# Designing a minibinder against a bacterial four helix bundle protein

The surface that the binder covers on this bacterial four helix bundle protein is made of two helical stretches and a short loop leading into the second of them. It offers leucine and alanine side chains for packing, charged arginine and glutamate side chains, and backbone groups available for hydrogen bonds.

Target sequence: MIGDNIAERLVDVAARTIRAASALPRTAAGKHIADQLLRCGTAPGACYEEARGAESRRDFVHKLGIARKEMHEARYWLRVAVRAGLFESSLLSGLLQELDELSAILGKSVLTARTNSKQAPG

Starting binder sequence: MTGLEKIEAVLAGLSDEDRAAFTFLARKYVVLKAAVNGAPPSEVRRLAALSDDEILRVLGADEEHVDSENAFLLRRLPEGREEYRAAQ

A model of the two together, with the target as the first chain:
């Protein structure tokens, strides 16, 4: 099922983000970025699972919106880590690409849900 | 210079202990990069099991990034030295 595929990819993103976060140096900057990544890189999958069990279409759209915001934040912190010299850029290129792709997929799901909400009771 | 020749040049400028520490870091980096970029678990395990010489050849094979990767690993060498010692 399509939802199961997206859920699995988000689990994969979370796992890959945890691995990246664990490799950051034990400096104040590294520790700060790692803490942020552990939260925002794992949150999208959790939010998506909540959306799959949403009580209404409005709740579904809300949960997906939260998931996308967390993915955008994860992208931000990964880019900060590269710009600050804490990672070499090629380390993160695949993860950043997957985050962008999943954000776009979830964005399309939000648009579809909003269109369908005009036709169906919540 | 090939990517491997660039790595060999870096190693030539290091003490014996720092060569071992650099290679230890290179192994961790090669494995980490594969995992973070989504390689299958079997490929990650294969890379982790490579010999030191094989790890350095893998690092050098990415000729586009070898200069920036060498610079990155050299910046991490002080921490890597301590990690290497702890792993002995």

The binder has 88 residues. Its helix 2 lies across target residues R16 to A23 and E88 to L95, while its helix 5 runs along target G85 to S90. Each design below makes one mutation in the template, meaning the best design so far, and is compared with it. All structures and effects come from computational predictions assessed at the interface, and none is measured.

## 1. A35S

What happens when A35S adds a hydroxyl to binder helix 2? Predicted affinity stays about the same. Alanine packs against target R19, whereas serine hydrogen bonds to that arginine through both its side chain and its backbone. The polar contacts seem to be an even trade for the packing, and the template keeps A35.

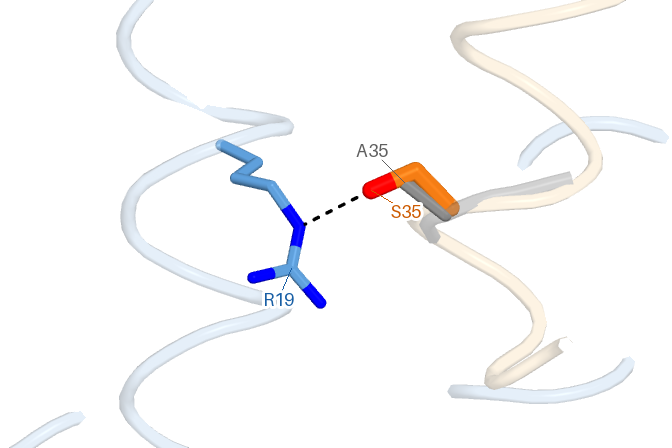
A35S beside target R19, with the old side chain in gray, the new one in orange and target residues in blue. Each close-up shows one of several predicted models, with close polar atoms joined by dashes; the text goes by what most predictions agree on, which may be fewer bonds.

## 2. F72W

How does F72W, a larger aromatic ring in binder helix 5, fare? It is predicted to bind about as tightly as the template. Like phenylalanine, tryptophan rests on target L86, F87 and E88. It adds a hydrogen bond to the backbone of target G85, but binder R75 loses its own bond there. Binder Y29 also picks up contacts, without net benefit. Either ring appears to suit this loop, and F72 stays.

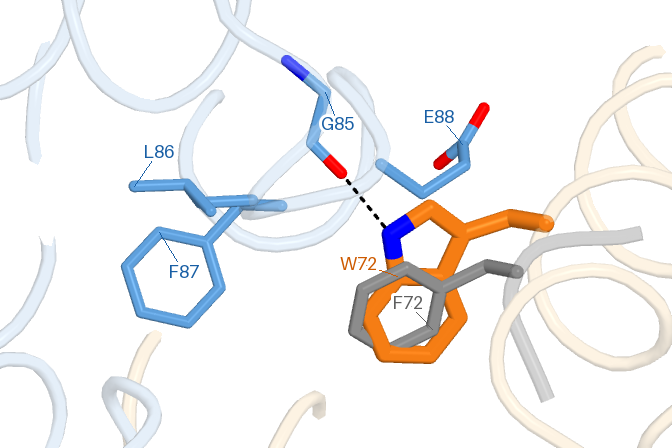
F72W with target G85, L86, F87 and E88.

## 3. K33H

What does K33H do in binder helix 2? It is expected to reduce affinity. Lysine lies along target S90 and L91 and hydrogen bonds to S90. Histidine keeps the L91 contact and bonds to the S90 backbone, but stops packing on that serine. Binder N37 and R75 lose bonds to the target backbone, although binder Y29 gains contacts. A short, stiff ring probably follows this surface less well than a flexible chain, and K33 is retained.

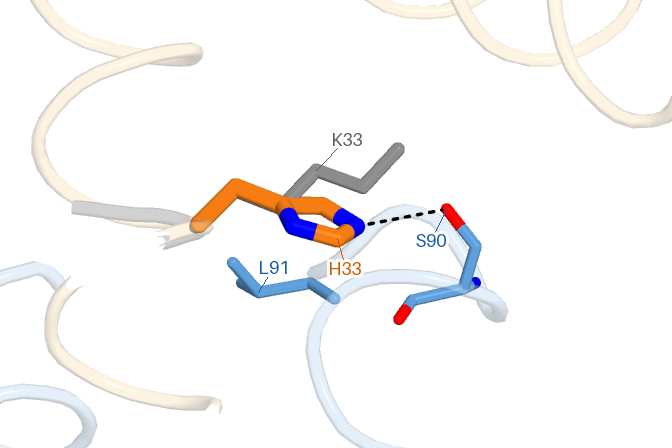
K33H with target S90 and L91.

## 4. Y29T

Suppose Y29T puts a smaller hydroxyl-bearing residue in binder helix 2: what follows? The design is predicted to bind more weakly. Tyrosine hydrogen bonds to target E88, while threonine makes no lasting contact, presumably because it is too short. Binder V36 also leaves target L95, and binder N37 and R75 lose bonds to the target backbone. A new bond from the binder's A35 backbone to target R19 does not appear to compensate. The template is unchanged.

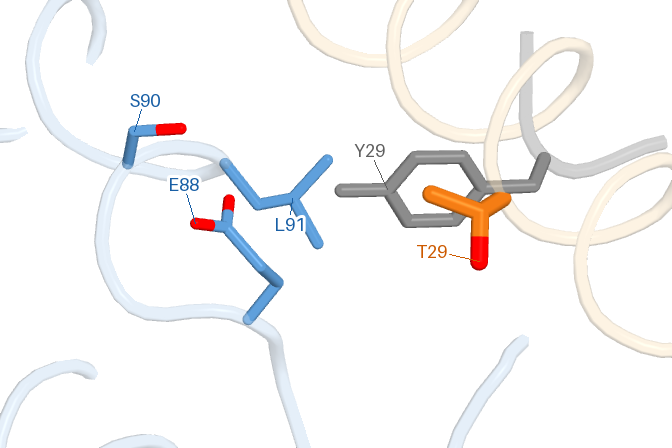
Y29T with target E88, S90 and L91.

## 5. Y29F

And if Y29F keeps the ring but removes the hydroxyl? This mutation is expected to enhance affinity. The hydrogen bond to target E88 gives way to packing against the same residue, and the gain comes even though binder K33 loses its hydrogen bond to target S90. Taken with threonine, this suggests that the ring's reach and surface matter more than a hydroxyl. An exposed hydrogen bond can be worth little when water can satisfy both partners. The Y29F design becomes the template.

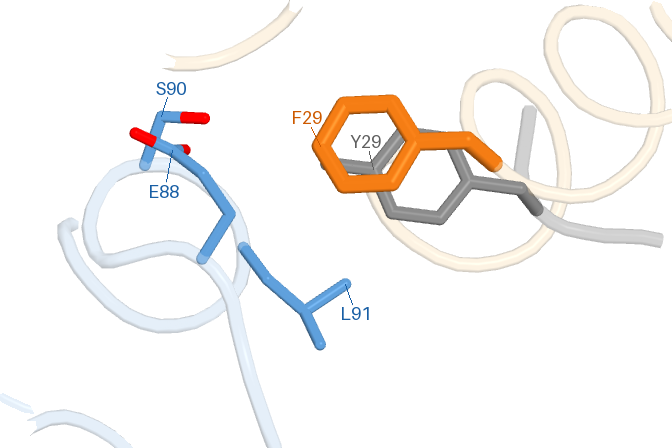
Y29F with target E88, S90 and L91.

## 6. D62S

What comes of D62S, which removes a negative charge from a binder loop? Predicted affinity is essentially unchanged. Neither aspartate nor serine stays in contact with the target, so the charge seems to matter little to the interface. D62 remains in the template.

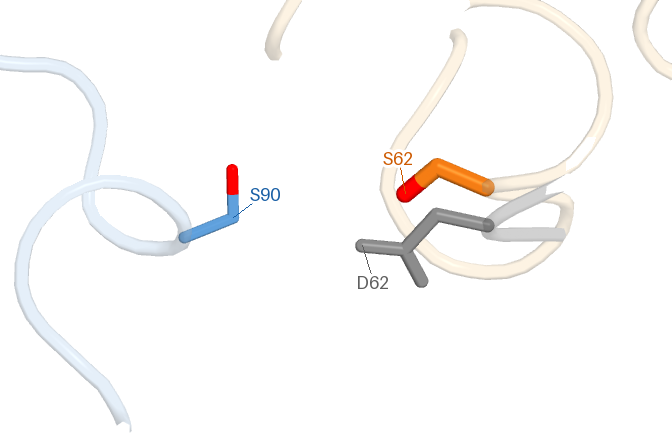
D62S with target S90.

## 7. F72D

How does binder helix 5 respond when F72D swaps a ring for an acid? The design is predicted to bind much more weakly. Phenylalanine covers target L86, F87 and E88, but aspartate touches only E88. It probably pays both for the lost nonpolar packing and for placing a negative charge beside a glutamate. The template keeps F72.

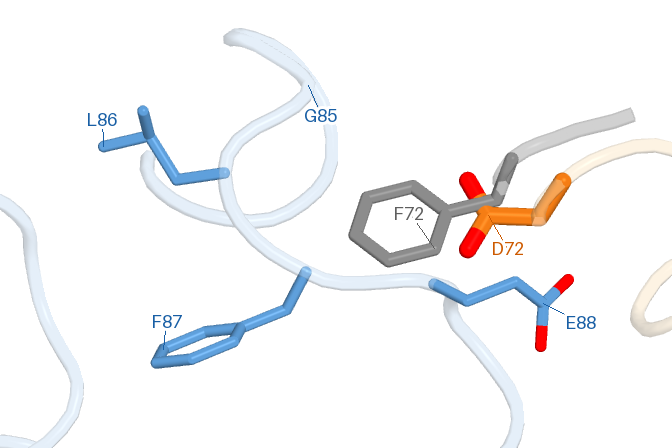
F72D with target G85, L86, F87 and E88.

## 8. D62F

What if D62F places an aromatic ring in the binder loop? It is expected to reduce affinity sharply, and the prediction finds no reliable arrangement for the complex. Aspartate has no steady contact to lose, so the contacts do not explain this. Since serine is tolerated, a bulky nonpolar side chain may disturb the loop, but that is a conjecture. The mutation is not kept.

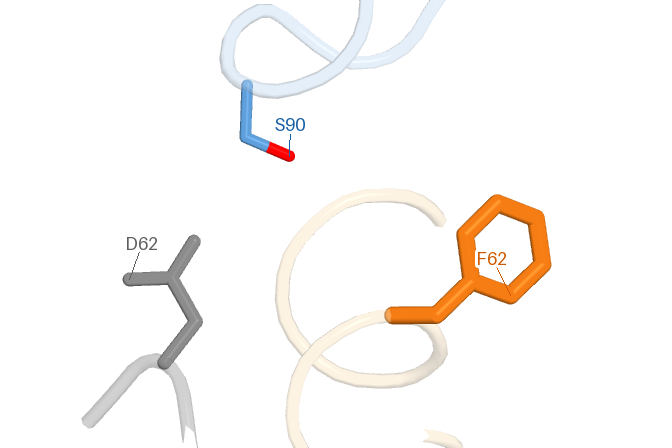
D62F, laid onto the template's pose, with target S90.

## 9. K33H

What does K33H do now that the template carries F29? It is predicted to bind far more weakly. Lysine here packs on target S90 and L91 without a hydrogen bond. Histidine holds only L91, and binder V36 loses touch with target L95. Both histidine designs give up packing on S90, which suggests that lysine's long carbon chain is what serves this site. K33 stays.

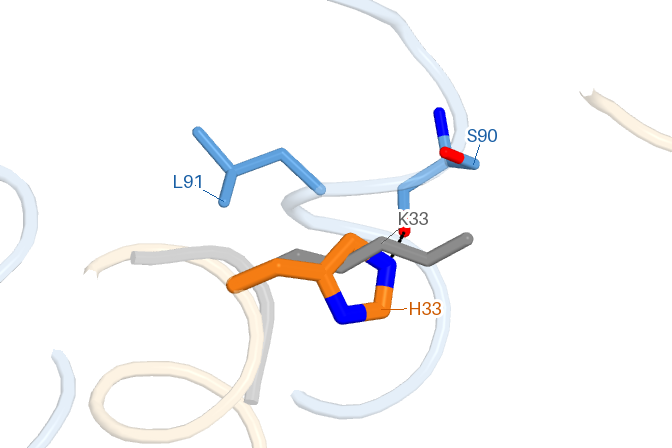
K33H with target S90 and L91.

## 10. D62N

Where does D62N, an amide in place of the binder loop's acid, leave the design? It is predicted to bind about as well as the template. Asparagine only grazes target S90, where aspartate makes no steady contact. Small polar residues appear interchangeable here, and the template retains D62.

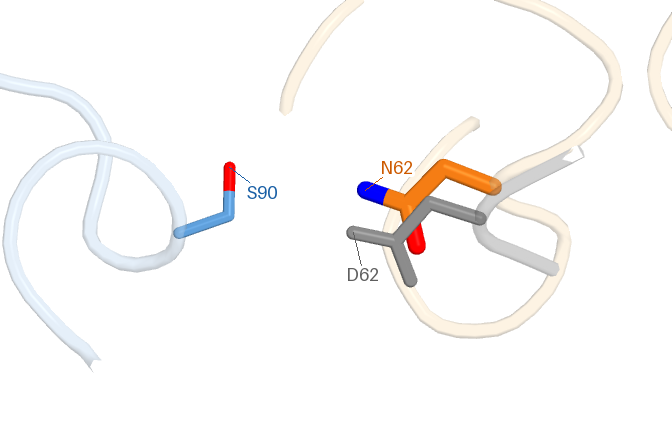
D62N with target S90.

## 11. F72M

What is the effect of F72M, a flexible nonpolar side chain in binder helix 5? A large drop in affinity is expected. Methionine keeps no stable contact with the target, losing the packing on target L86, F87 and E88. Nonpolar character alone seems insufficient, and the loop probably needs a broad, flat face against it. F72 is kept.

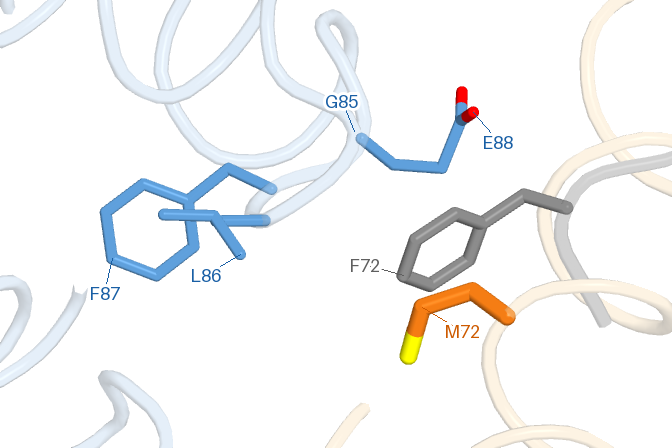
F72M with target G85, L86, F87 and E88.

## 12. K33G

What happens when K33G removes a side chain from binder helix 2 altogether? The design is predicted to bind much more weakly. Where lysine lies against target S90 and L91, glycine merely brushes L91. This again points to the value of the long chain, though glycine may also destabilize the helix. The template keeps its lysine.

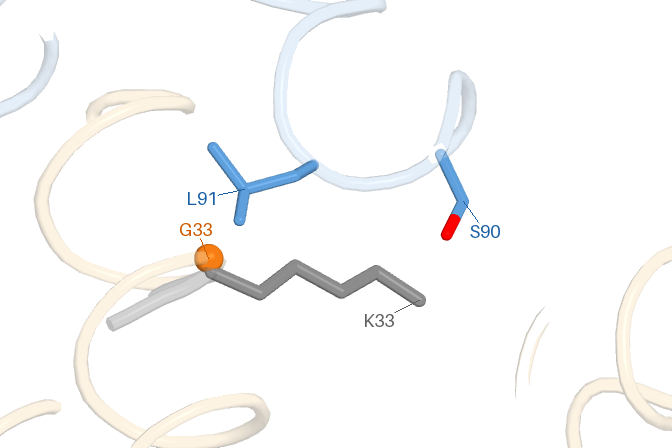
K33G with target S90 and L91.

## 13. A35S

How does A35S fare in the template that carries F29? It is predicted to bind more tightly. Alanine in this template makes only glancing contact with target R16 and R19, while serine again hydrogen bonds to R19 through its side chain and backbone. In design 1, serine replaces an alanine that packs on R19; here there is little packing to give up, which may explain the different outcome. The design with both Y29F and A35S becomes the template.

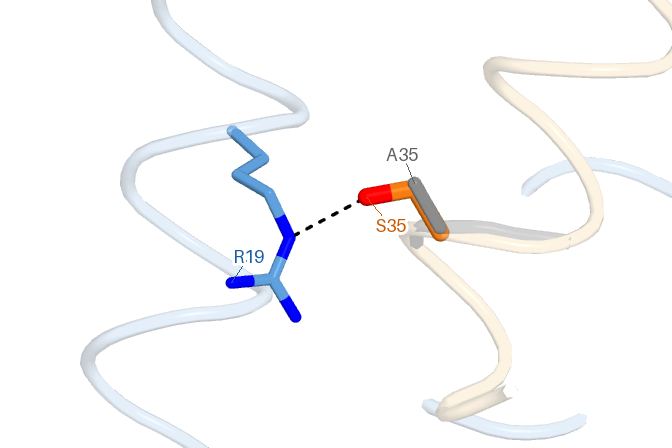
A35S with target R19.

## 14. F72I

What about F72I, a branched nonpolar residue in binder helix 5? It is expected to reduce affinity greatly. Isoleucine still touches target F87 and E88 but loses L86, and binder F29 comes away from E88. Binder L32, H65 and R75 gain contacts with target R19, E88 and G85, respectively, evidently without making up the loss. Every nonaromatic replacement tried here loses L86, suggesting that a ring is needed to span the loop. F72 stays.

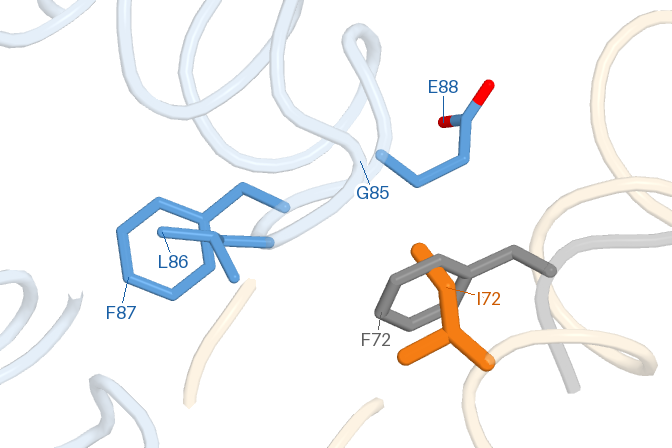
F72I with target G85, L86, F87 and E88.

## 15. L32Y

What results when L32Y brings a large polar ring into binder helix 2? Binding is predicted to be far weaker. Leucine bridges target A23 and L91, one from each helical stretch, whereas tyrosine touches only A23. The rigid ring probably cannot settle into a nonpolar space that fits leucine. The template retains L32.

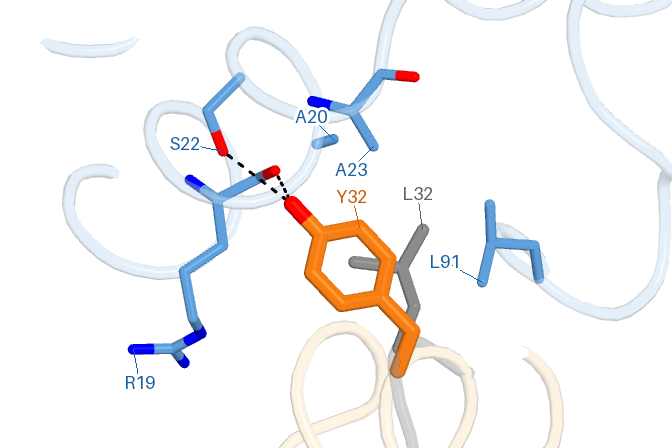
L32Y with target R19, A20, S22, A23 and L91.

## 16. V36M

What does V36M, a longer nonpolar side chain in binder helix 2, do? It is expected to reduce affinity. Valine nestles among target R19, A20, L91 and L95. Methionine keeps R19, A20 and the bond from its own backbone to target R16, but loses both leucines. Binder K33, N37 and S68 also lose contacts with target S90, L91 and E88, respectively, as though the longer chain eases the surfaces apart. V36 is kept.

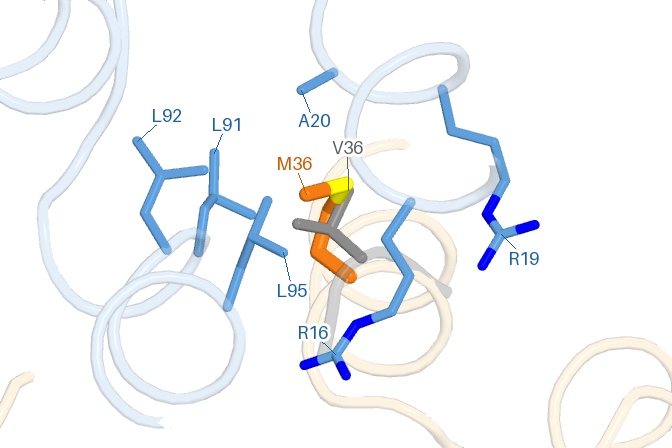
V36M with target R16, R19, A20, L91, L92 and L95.

## What this target wants from a binder

The best design overall is design 13, which carries Y29F and A35S. It is predicted to bind more tightly than the starting binder, and its interface is modelled with confidence.

Final binder sequence: MTGLEKIEAVLAGLSDEDRAAFTFLARKFVVLKASVNGAPPSEVRRLAALSDDEILRVLGADEEHVDSENAFLLRRLPEGREEYRAAQ

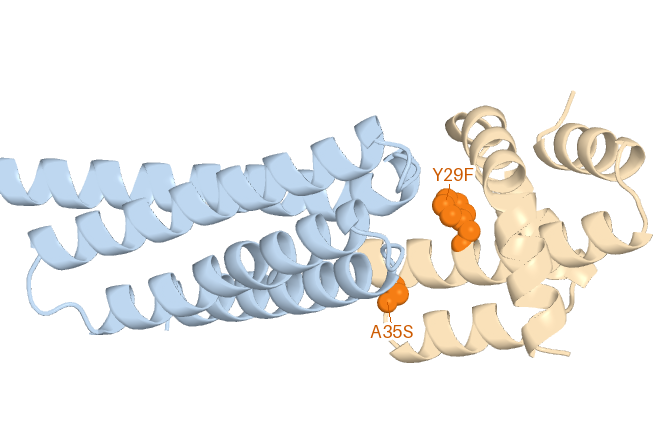
The whole final complex, with the target in pale blue, the binder in pale orange and the side chains changed from the start, F29 and S35, as orange spheres.

On binder helix 2, the predictions favor aliphatic side chains that fit between the target's helices: L32 against target A23 and L91, and compact V36 against target R19, A20, L91 and L95. They favor the long chain of binder K33 along target S90 and L91, phenylalanine at binder position 29 against target E88 and, with F29 present, serine at position 35 to hydrogen bond with target R19.

On binder helix 5, they favor an aromatic ring at position 72 across target L86, F87 and E88, with tryptophan matching phenylalanine in the starting binder. Binder N37 bonds to the backbone of target S90, L91 and G94, and binder H65, S68 and E69 meet target E88 and S90, with E69 close to the like charge of E88. These binder positions are not varied, so their preferences remain open.

In the binder, the predictions argue against aspartate, methionine or isoleucine at 72, histidine or glycine at 33, threonine at 29, and the larger tyrosine at 32 or methionine at 36. Even at loop position 62, which has little contact with the target, they favor a small polar residue over a bulky aromatic one.